# Redesigning an antibody Fv against a DUF2203 protein

The target was a DUF2203 domain-containing protein from Bacillaceae.

Target sequence: MKRYTLEEANQLLPILSKEFDSLHNLQREFDLWYESFQQVEPHLNADEKAEWEKRIQYMELEAEIFISNILSHGVWFEDAFSSTLHFPAILNGEKGIFKWHPEEPLITVYQSAEEKITPLNLVN

Starting Fv, numbered sequentially along each chain: VH: QVQLQQSGPRLVRPSQTLSLTCAISGDSITSTNAFWSWIRQSPSRGLEWLGRTYYRSGWSNDYAVSVKSRITVNPDTSRNQFTLQLNSVTPEDTALYYCARMRLELGYFVFDYWGQGTLVTVSS VL: QSALTQPASVSGSPGQSITISCTGTSSNIGGSHRITWYQQHPDKAPKVLLYYRGIRASGVSSRFSGSKSGNTASLTISGLQAEDQADYHCSSRAGISSWVFGGGTKLTVL

Computed backbone of the complex, before any changes:
Amino acid sequence: MKRYTLEEANQLLPILSKEFDSLHNLQREFDLWYESFQQVEPHLNADEKAEWEKRIQYMELEAEIFISNILSHGVWFEDAFSSTLHFPAILNGEKGIFKWHPEEPLITVYQSAEEKITPLNLVN
Amino acid sequence: QVQLQQSGPRLVRPSQTLSLTCAISGDSITSTNAFWSWIRQSPSRGLEWLGRTYYRSGWSNDYAVSVKSRITVNPDTSRNQFTLQLNSVTPEDTALYYCARMRLELGYFVFDYWGQGTLVTVSS
Amino acid sequence: QSALTQPASVSGSPGQSITISCTGTSSNIGGSHRITWYQQHPDKAPKVLLYYRGIRASGVSSRFSGSKSGNTASLTISGLQAEDQADYHCSSRAGISSWVFGGGTKLTVL
Repeated sequence: MKRYTLEEANQLLPILSKEFDSLHNLQREFDLWYESFQQVEPHLNADEKAEWEKRIQYMELEAEIFISNILSHGVWFEDAFSSTLHFPAILNGEKGIFKWHPEEPLITVYQSAEEKITPLNLVN
Repeated sequence: QVQLQQSGPRLVRPSQTLSLTCAISGDSITSTNAFWSWIRQSPSRGLEWLGRTYYRSGWSNDYAVSVKSRITVNPDTSRNQFTLQLNSVTPEDTALYYCARMRLELGYFVFDYWGQGTLVTVSS
Repeated sequence: QSALTQPASVSGSPGQSITISCTGTSSNIGGSHRITWYQQHPDKAPKVLLYYRGIRASGVSSRFSGSKSGNTASLTISGLQAEDQADYHCSSRAGISSWVFGGGTKLTVL
């Protein structure tokens, strides 16, 4: 398993942000689709309902691809409904975890193997 | 953190209406991506999802086929709570009733916060 | 009758690995990538363990893992410990707006 330096992890963020953007766009599409389904569902016949079911199946598979792309970098989600990612980290020779939320341009949190949480200053 | 607190009578006579209330703290009943659900548990049937209420452009409900002719789930935004009403109960409705928050996003679903449970006995 | 079939009980010794199965149909487990597993200790509400096939909830040990093949999902617990003794439930989406659970599996740690 690769451990990231802070510089390596920060260089990865644009790639990960693109995957999160794709997930967020798909989630917005799903929300609109779901709202539409609820308004029309009482009027659908069985064949029409099957077509709506195919659409959700395809969106679920697409989401799995974006999630898999994120996880392929050896990172993991803090929780399935959290956008916070954990990176296996090494900082000043010490093993730990970087924590990052996609709304941040750089990683600002490090947790050492001794479970001390350290705020990180932004480095230009 | 989100907490769900249940209340309501524990003994209900056959043919009457079972009514339970779930009070929400740490979240809003109108929160996006939250679905406010009722689940029951019995030795013979295990866990059984009954229905939910949620807010998107207005209030909506979904009910399990097994109970949809008898169930109503109502939100109360002013008290940040929701209720279960199950009409025409029989002894087969005896169960441990839970309210739960459901999160549903493309790729995942979960009942992540549960009330403490209310054992409701339906008996003469 | 639960919509998803789980063994009623499973047992193992500390340090062993055990697997709990959850079998459904093409209309739920077979047609969905969303399987969620819950742990329930006596007199407690269920607690989420795994989202999907193997994404662990916050604070859940890496000893818990999940997989799916066809109509069957599997929960594996490695390095079995006494505190793992509990009931385990699987759940799946069964339609656009419907969800189902397994009958539950009681795990005994001997």

Every structure here was predicted, and each binding outcome was computed from the modelled interface rather than measured.

## Step 1: heavy Y54→R / light H33→L / light R93→K

Predicted affinity decreased relative to the starting design. Heavy Y54 had hydrogen-bonded to target Q38, and light R93 had paired with target E60 while resting against I56. Light H33 had no consistent partner. The variant could not be placed confidently, so the responsible change was unclear, and none was kept.

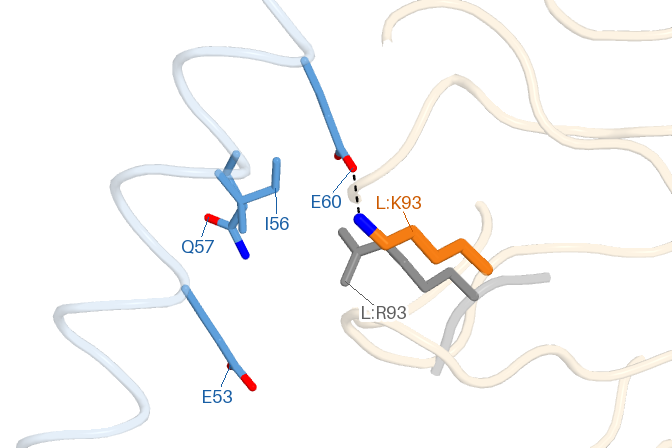
Light R93→K near target I56 and E60, with the old side chain gray, the new one orange and target residues blue. Only one of the repeated predictions is pictured each time, with dashes for its possible hydrogen bonds; only those that persist from model to model count as bonds in the text.

## Step 2: heavy L106→E / light R93→H / light S97→L

Predicted affinity was far lower. Heavy L106, in CDR-H3, had nestled among target L26, F30, M59, E60 and A63, a mostly hydrophobic patch unlikely to welcome glutamate. The light changes also removed the side chains bonding to target E60 and Y34. No reliable pose emerged to separate these effects.

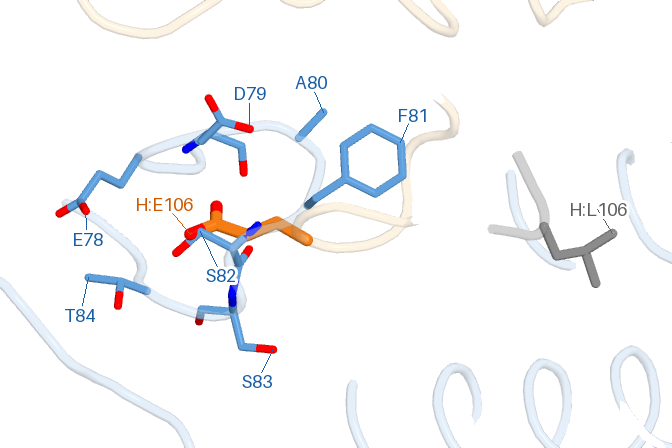
Heavy L106→E, overlaid on the earlier pose, with target residues E78 through T84.

## Step 3: heavy R52→N / light A57→K / light R93→I

This combination sharply decreased predicted affinity. Heavy R52 had hydrogen-bonded to target Y34, while light A57 had made no lasting contact. Asparagine has less reach than arginine, and isoleucine cannot form light R93's salt bridge. Either could have mattered, but the new geometry was uncertain.

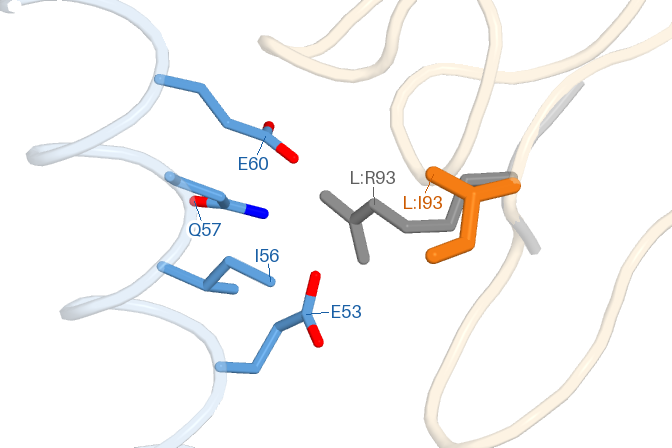
Light R93→I, overlaid on the earlier pose, near target I56 and E60.

## Step 4: heavy L106→G

Predicted affinity decreased, and the model found no convincing pose. Glycine could in principle keep the backbone hydrogen bond to target Q27, so the likelier cost was losing leucine's cover over the patch around target L26 and F30.

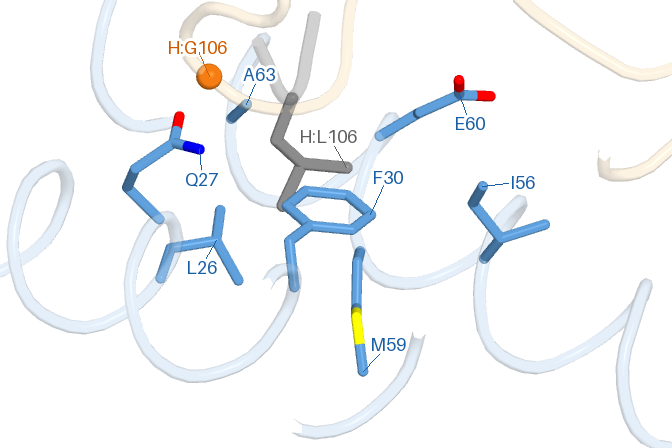
Heavy L106→G beside target L26, Q27, F30 and M59.

## Step 5: heavy L106→I / light Y51→R / light R93→K

A large decrease in predicted affinity followed. Light Y51, a framework residue, had lain against target A80 and F81, and arginine may have suited that nonpolar surface poorly. Even the conservative swaps altered branching or charge geometry. With placement unresolved, no single change could be blamed.

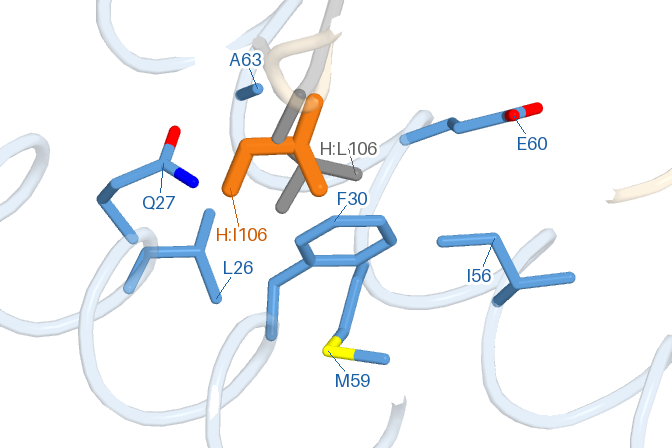
Heavy L106→I among target L26, F30, M59 and A63.

## Step 6: heavy R56→N / heavy L106→F / light R93→K

Predicted affinity was lower, leaving the start as the best design so far. Heavy R56 had only grazed target D31, whereas the other two positions were closely engaged. Preserving their hydrophobicity and charge was not enough in this combination, and there was no dependable pose to show why.

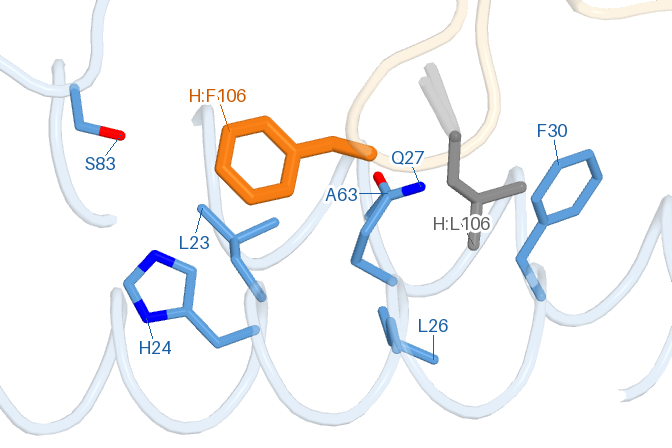
Heavy L106→F with target L23, L26, Q27 and F30.

## Step 7: light Y52→L

Predicted affinity was about the same. The CDR-L2 tyrosine had packed against and hydrogen-bonded to target E64, while leucine merely brushed target I67. Heavy L106 also lost some packing, but heavy L104 gained contact with target F30, perhaps compensating. The change was not kept.

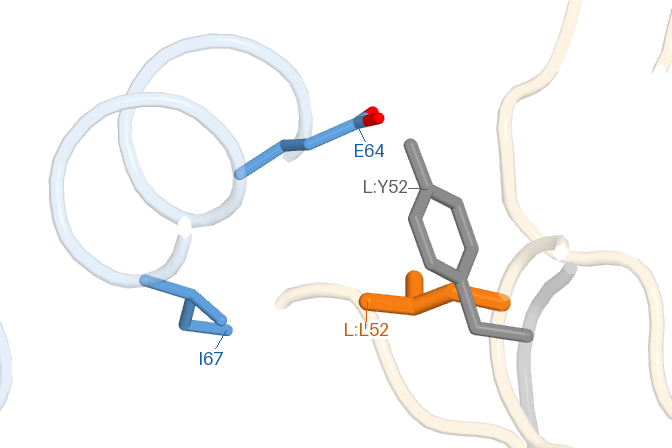
Light Y52→L beside target E64 and I67.

## Step 8: light I96→D

Aspartate decreased predicted affinity. Light I96, in CDR-L3, had fitted against target W33, Y34, F37, W52 and E53. Although the new pose was uncertain, a carboxylate was probably a poor match for aromatic rings with an acidic neighbor.

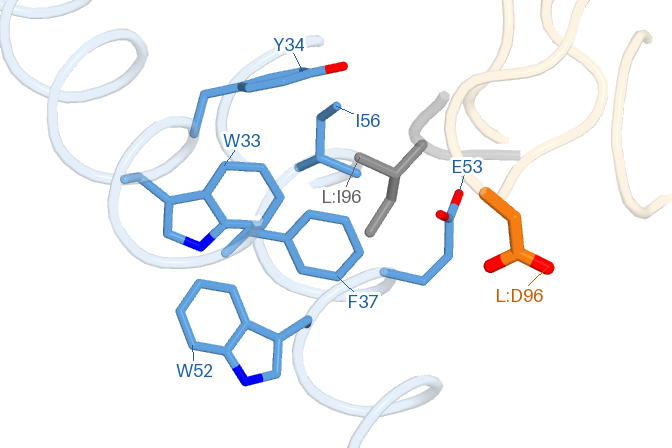
Light I96→D, overlaid on the earlier pose, among target W33, Y34, F37 and W52.

## Step 9: light R53→E

Predicted affinity held roughly steady. A salt bridge to target E64 gave way to neighboring negative charges, and light Y52 traded its hydrogen bond to that glutamate for packing on target I67. The contacts did not readily explain this tolerance. The starting design stayed in place.

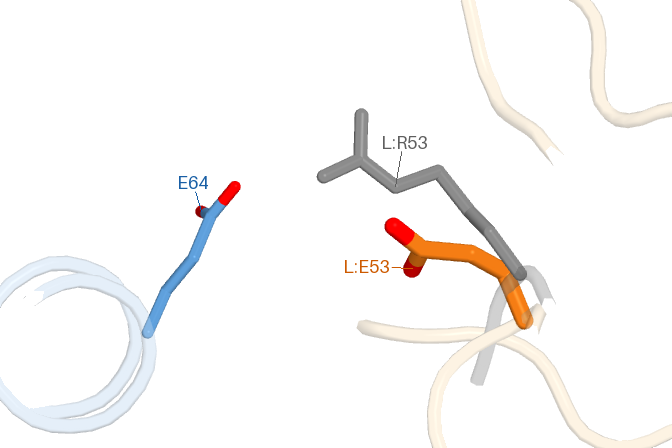
Light R53→E next to target E64.

## Step 10: light I96→V

Predicted affinity was lower with valine. Just one carbon smaller than isoleucine, it may have filled the target's aromatic pocket less completely, though the model could not settle on a pose.

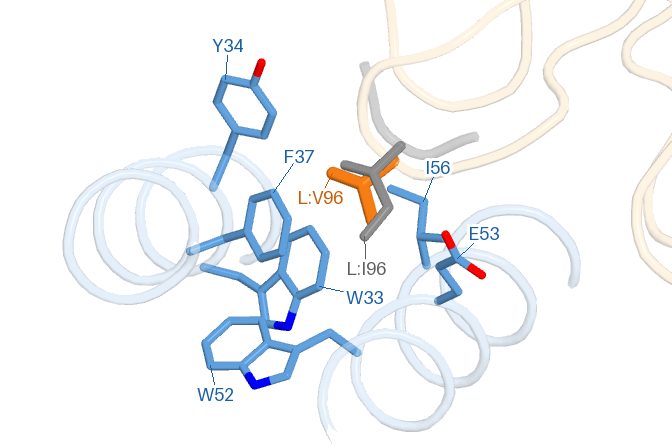
Light I96→V with target W33, Y34, F37 and W52.

## Step 11: light I96→Y

Tyrosine also decreased predicted affinity and left the placement uncertain. With charged, smaller and larger replacements all faring worse, the pocket seemed to favor isoleucine's size and shape as well as its hydrophobicity.

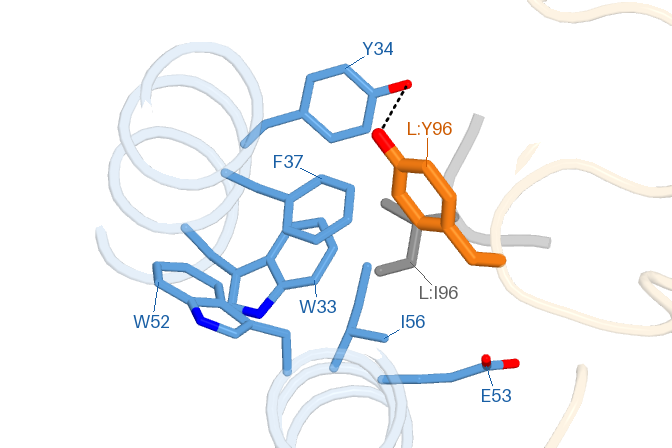
Light I96→Y beside target W33, Y34, F37 and W52.

## Step 12: light R93→Q

Predicted affinity decreased with this CDR-L3 change alone. Glutamine can donate hydrogen bonds but cannot replace a salt bridge to target E60. Lost charge or reach was a plausible cause, though no trustworthy pose confirmed it.

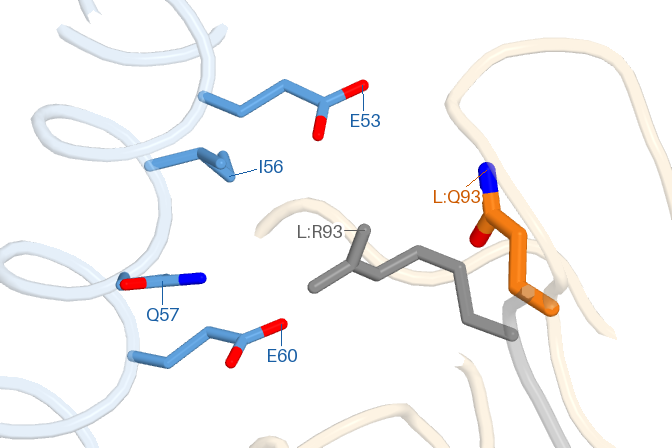
Light R93→Q near target E53, I56 and E60.

## Step 13: heavy G107→L

Predicted affinity increased. Glycine had only skimmed target E60, but leucine settled against target L26, F30, M59 and A63, with a backbone hydrogen bond to Q27. It took over the patch from heavy L106, which kept its own backbone bond to target Q27. This arrangement probably anchored CDR-H3 more firmly. The variant became the best design so far and the base for further changes.

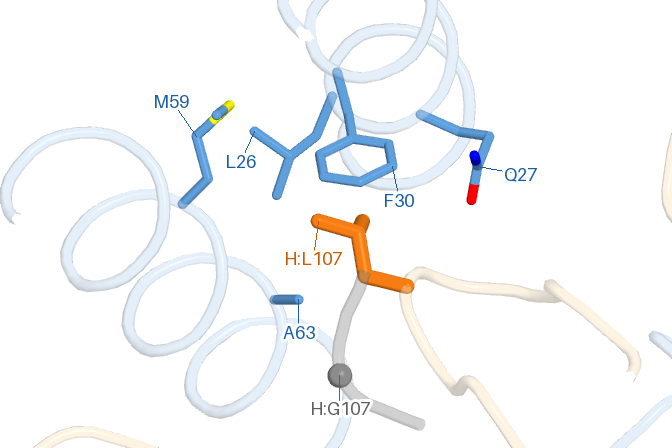
Heavy G107→L among target L26, Q27, F30, M59 and A63.

## Step 14: light R93→S

Against the new best design so far, predicted affinity was lower. Arginine had by now bridged target E53 and E60 while lying against I56, and serine held none of these contacts. Contacts came and went elsewhere, apparently without making up the loss. Arginine stayed.

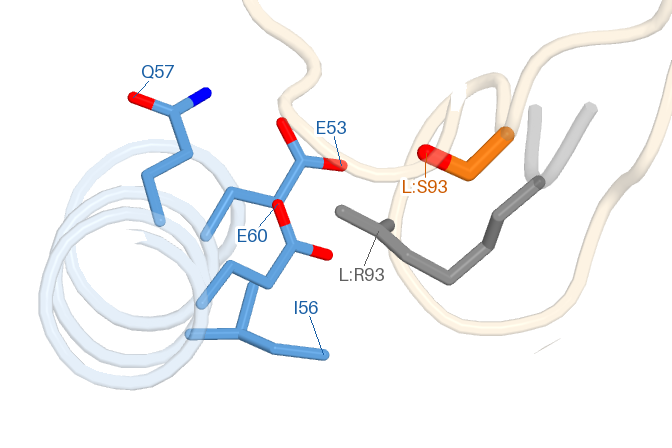
Light R93→S with target E53, I56 and E60.

## Step 15: heavy R52→V

Predicted affinity decreased steeply, and the change was dropped. The CDR-H2 arginine had hydrogen-bonded to target Y34, whereas valine made no stable contact. Reach probably mattered, but that lost bond alone hardly explained so large an effect.

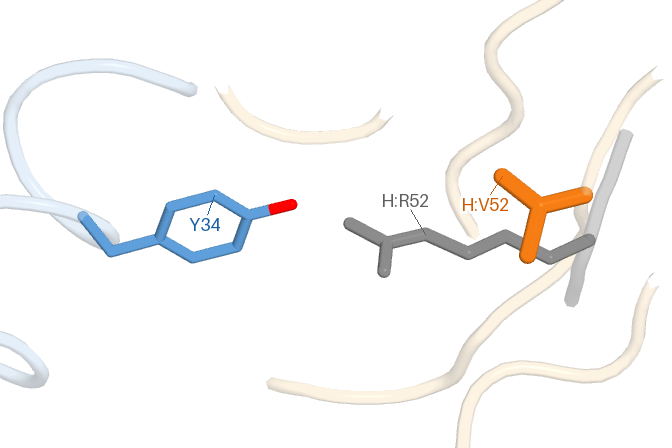
Heavy R52→V and target Y34.

## Step 16: heavy R56→K / light G95→D / light I96→T

Predicted affinity was lower. Heavy K56 lacked the salt bridge arginine had by then formed with target D31, and light D95 put a negative charge beside target E53. Light T96 gained a backbone hydrogen bond to that glutamate but lost packing on target Y34 and W52. Light R93 and S97 also lost their bonds to target E53 and Y34, respectively. Any of the changes could have contributed, and none was kept.

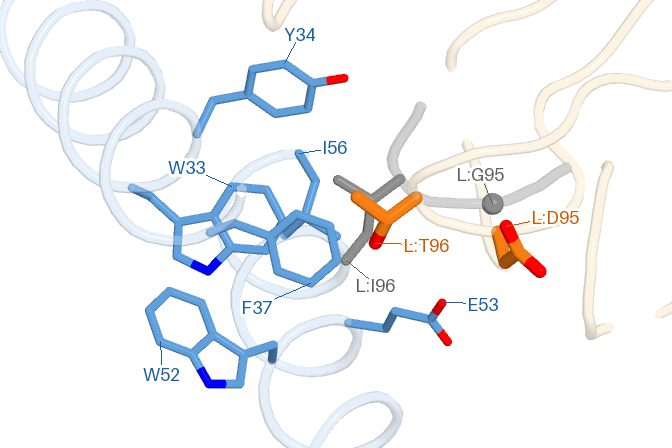
Light I96→T / light G95→D near target Y34, W52 and E53.

## Step 17: heavy E105→Q / heavy L106→Y / light G31→R

Predicted affinity was higher, and all three changes were kept. Heavy Y106 retained the backbone bond to target Q27, while adding packing on target L23 and I67 and a hydrogen bond to S83. With heavy L107 covering the original patch, tyrosine was presumably free to use its ring and hydroxyl nearby.

Light G31 had scarcely reached target E60, whereas arginine lay against target Q57 and hydrogen-bonded to it. Heavy Q105 preserved the contact with target F81. Because the changes arrived together, none could be credited alone.

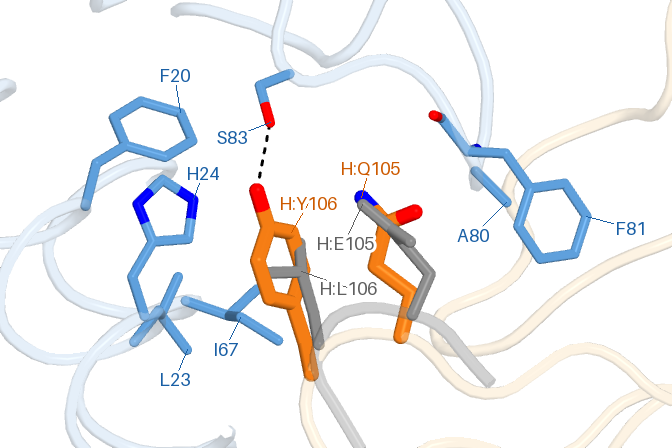
Heavy L106→Y / heavy E105→Q with target L23, I67, F81 and S83.

## The resulting design

The best design overall carried heavy E105→Q / heavy L106→Y / heavy G107→L / light G31→R. Its predicted affinity was far higher than the start's, with moderate confidence in the modelled interface.

Final sequence: VH: QVQLQQSGPRLVRPSQTLSLTCAISGDSITSTNAFWSWIRQSPSRGLEWLGRTYYRSGWSNDYAVSVKSRITVNPDTSRNQFTLQLNSVTPEDTALYYCARMRLQYLYFVFDYWGQGTLVTVSS VL: QSALTQPASVSGSPGQSITISCTGTSSNIGRSHRITWYQQHPDKAPKVLLYYRGIRASGVSSRFSGSKSGNTASLTISGLQAEDQADYHCSSRAGISSWVFGGGTKLTVL

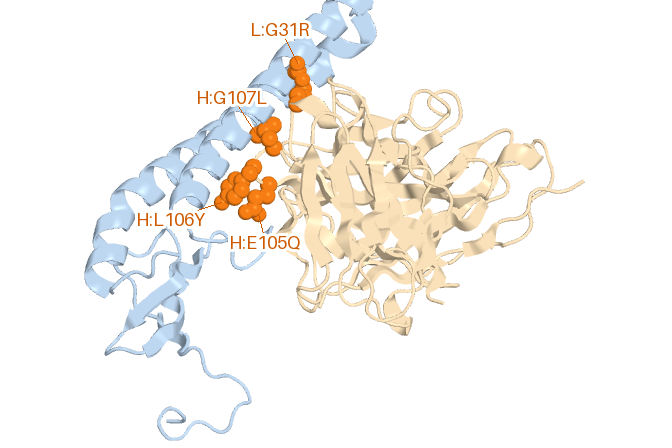
The final complex, with the target pale blue, the binder pale orange and the changed side chains as orange spheres.

## What this target wants

The predictions favored hydrophobic side chains in two places: leucine at heavy 107 against target L26, F30 and M59, and isoleucine at light 96 in the pocket of target W33, Y34, F37 and W52. With heavy L107 present, they also favored heavy Y106, heavy Q105 and light R31 as a set.

Around those anchors, they favored arginine at light 93 to reach target E53 and E60, and at heavy 52 to reach target Y34. Light 52 and 53 seemed more forgiving, each tolerating the one replacement tried.

The predictions argued against shortening either key arginine, resizing light I96, leaving the patch around target F30 uncovered, or placing a negative charge in the aromatic pocket.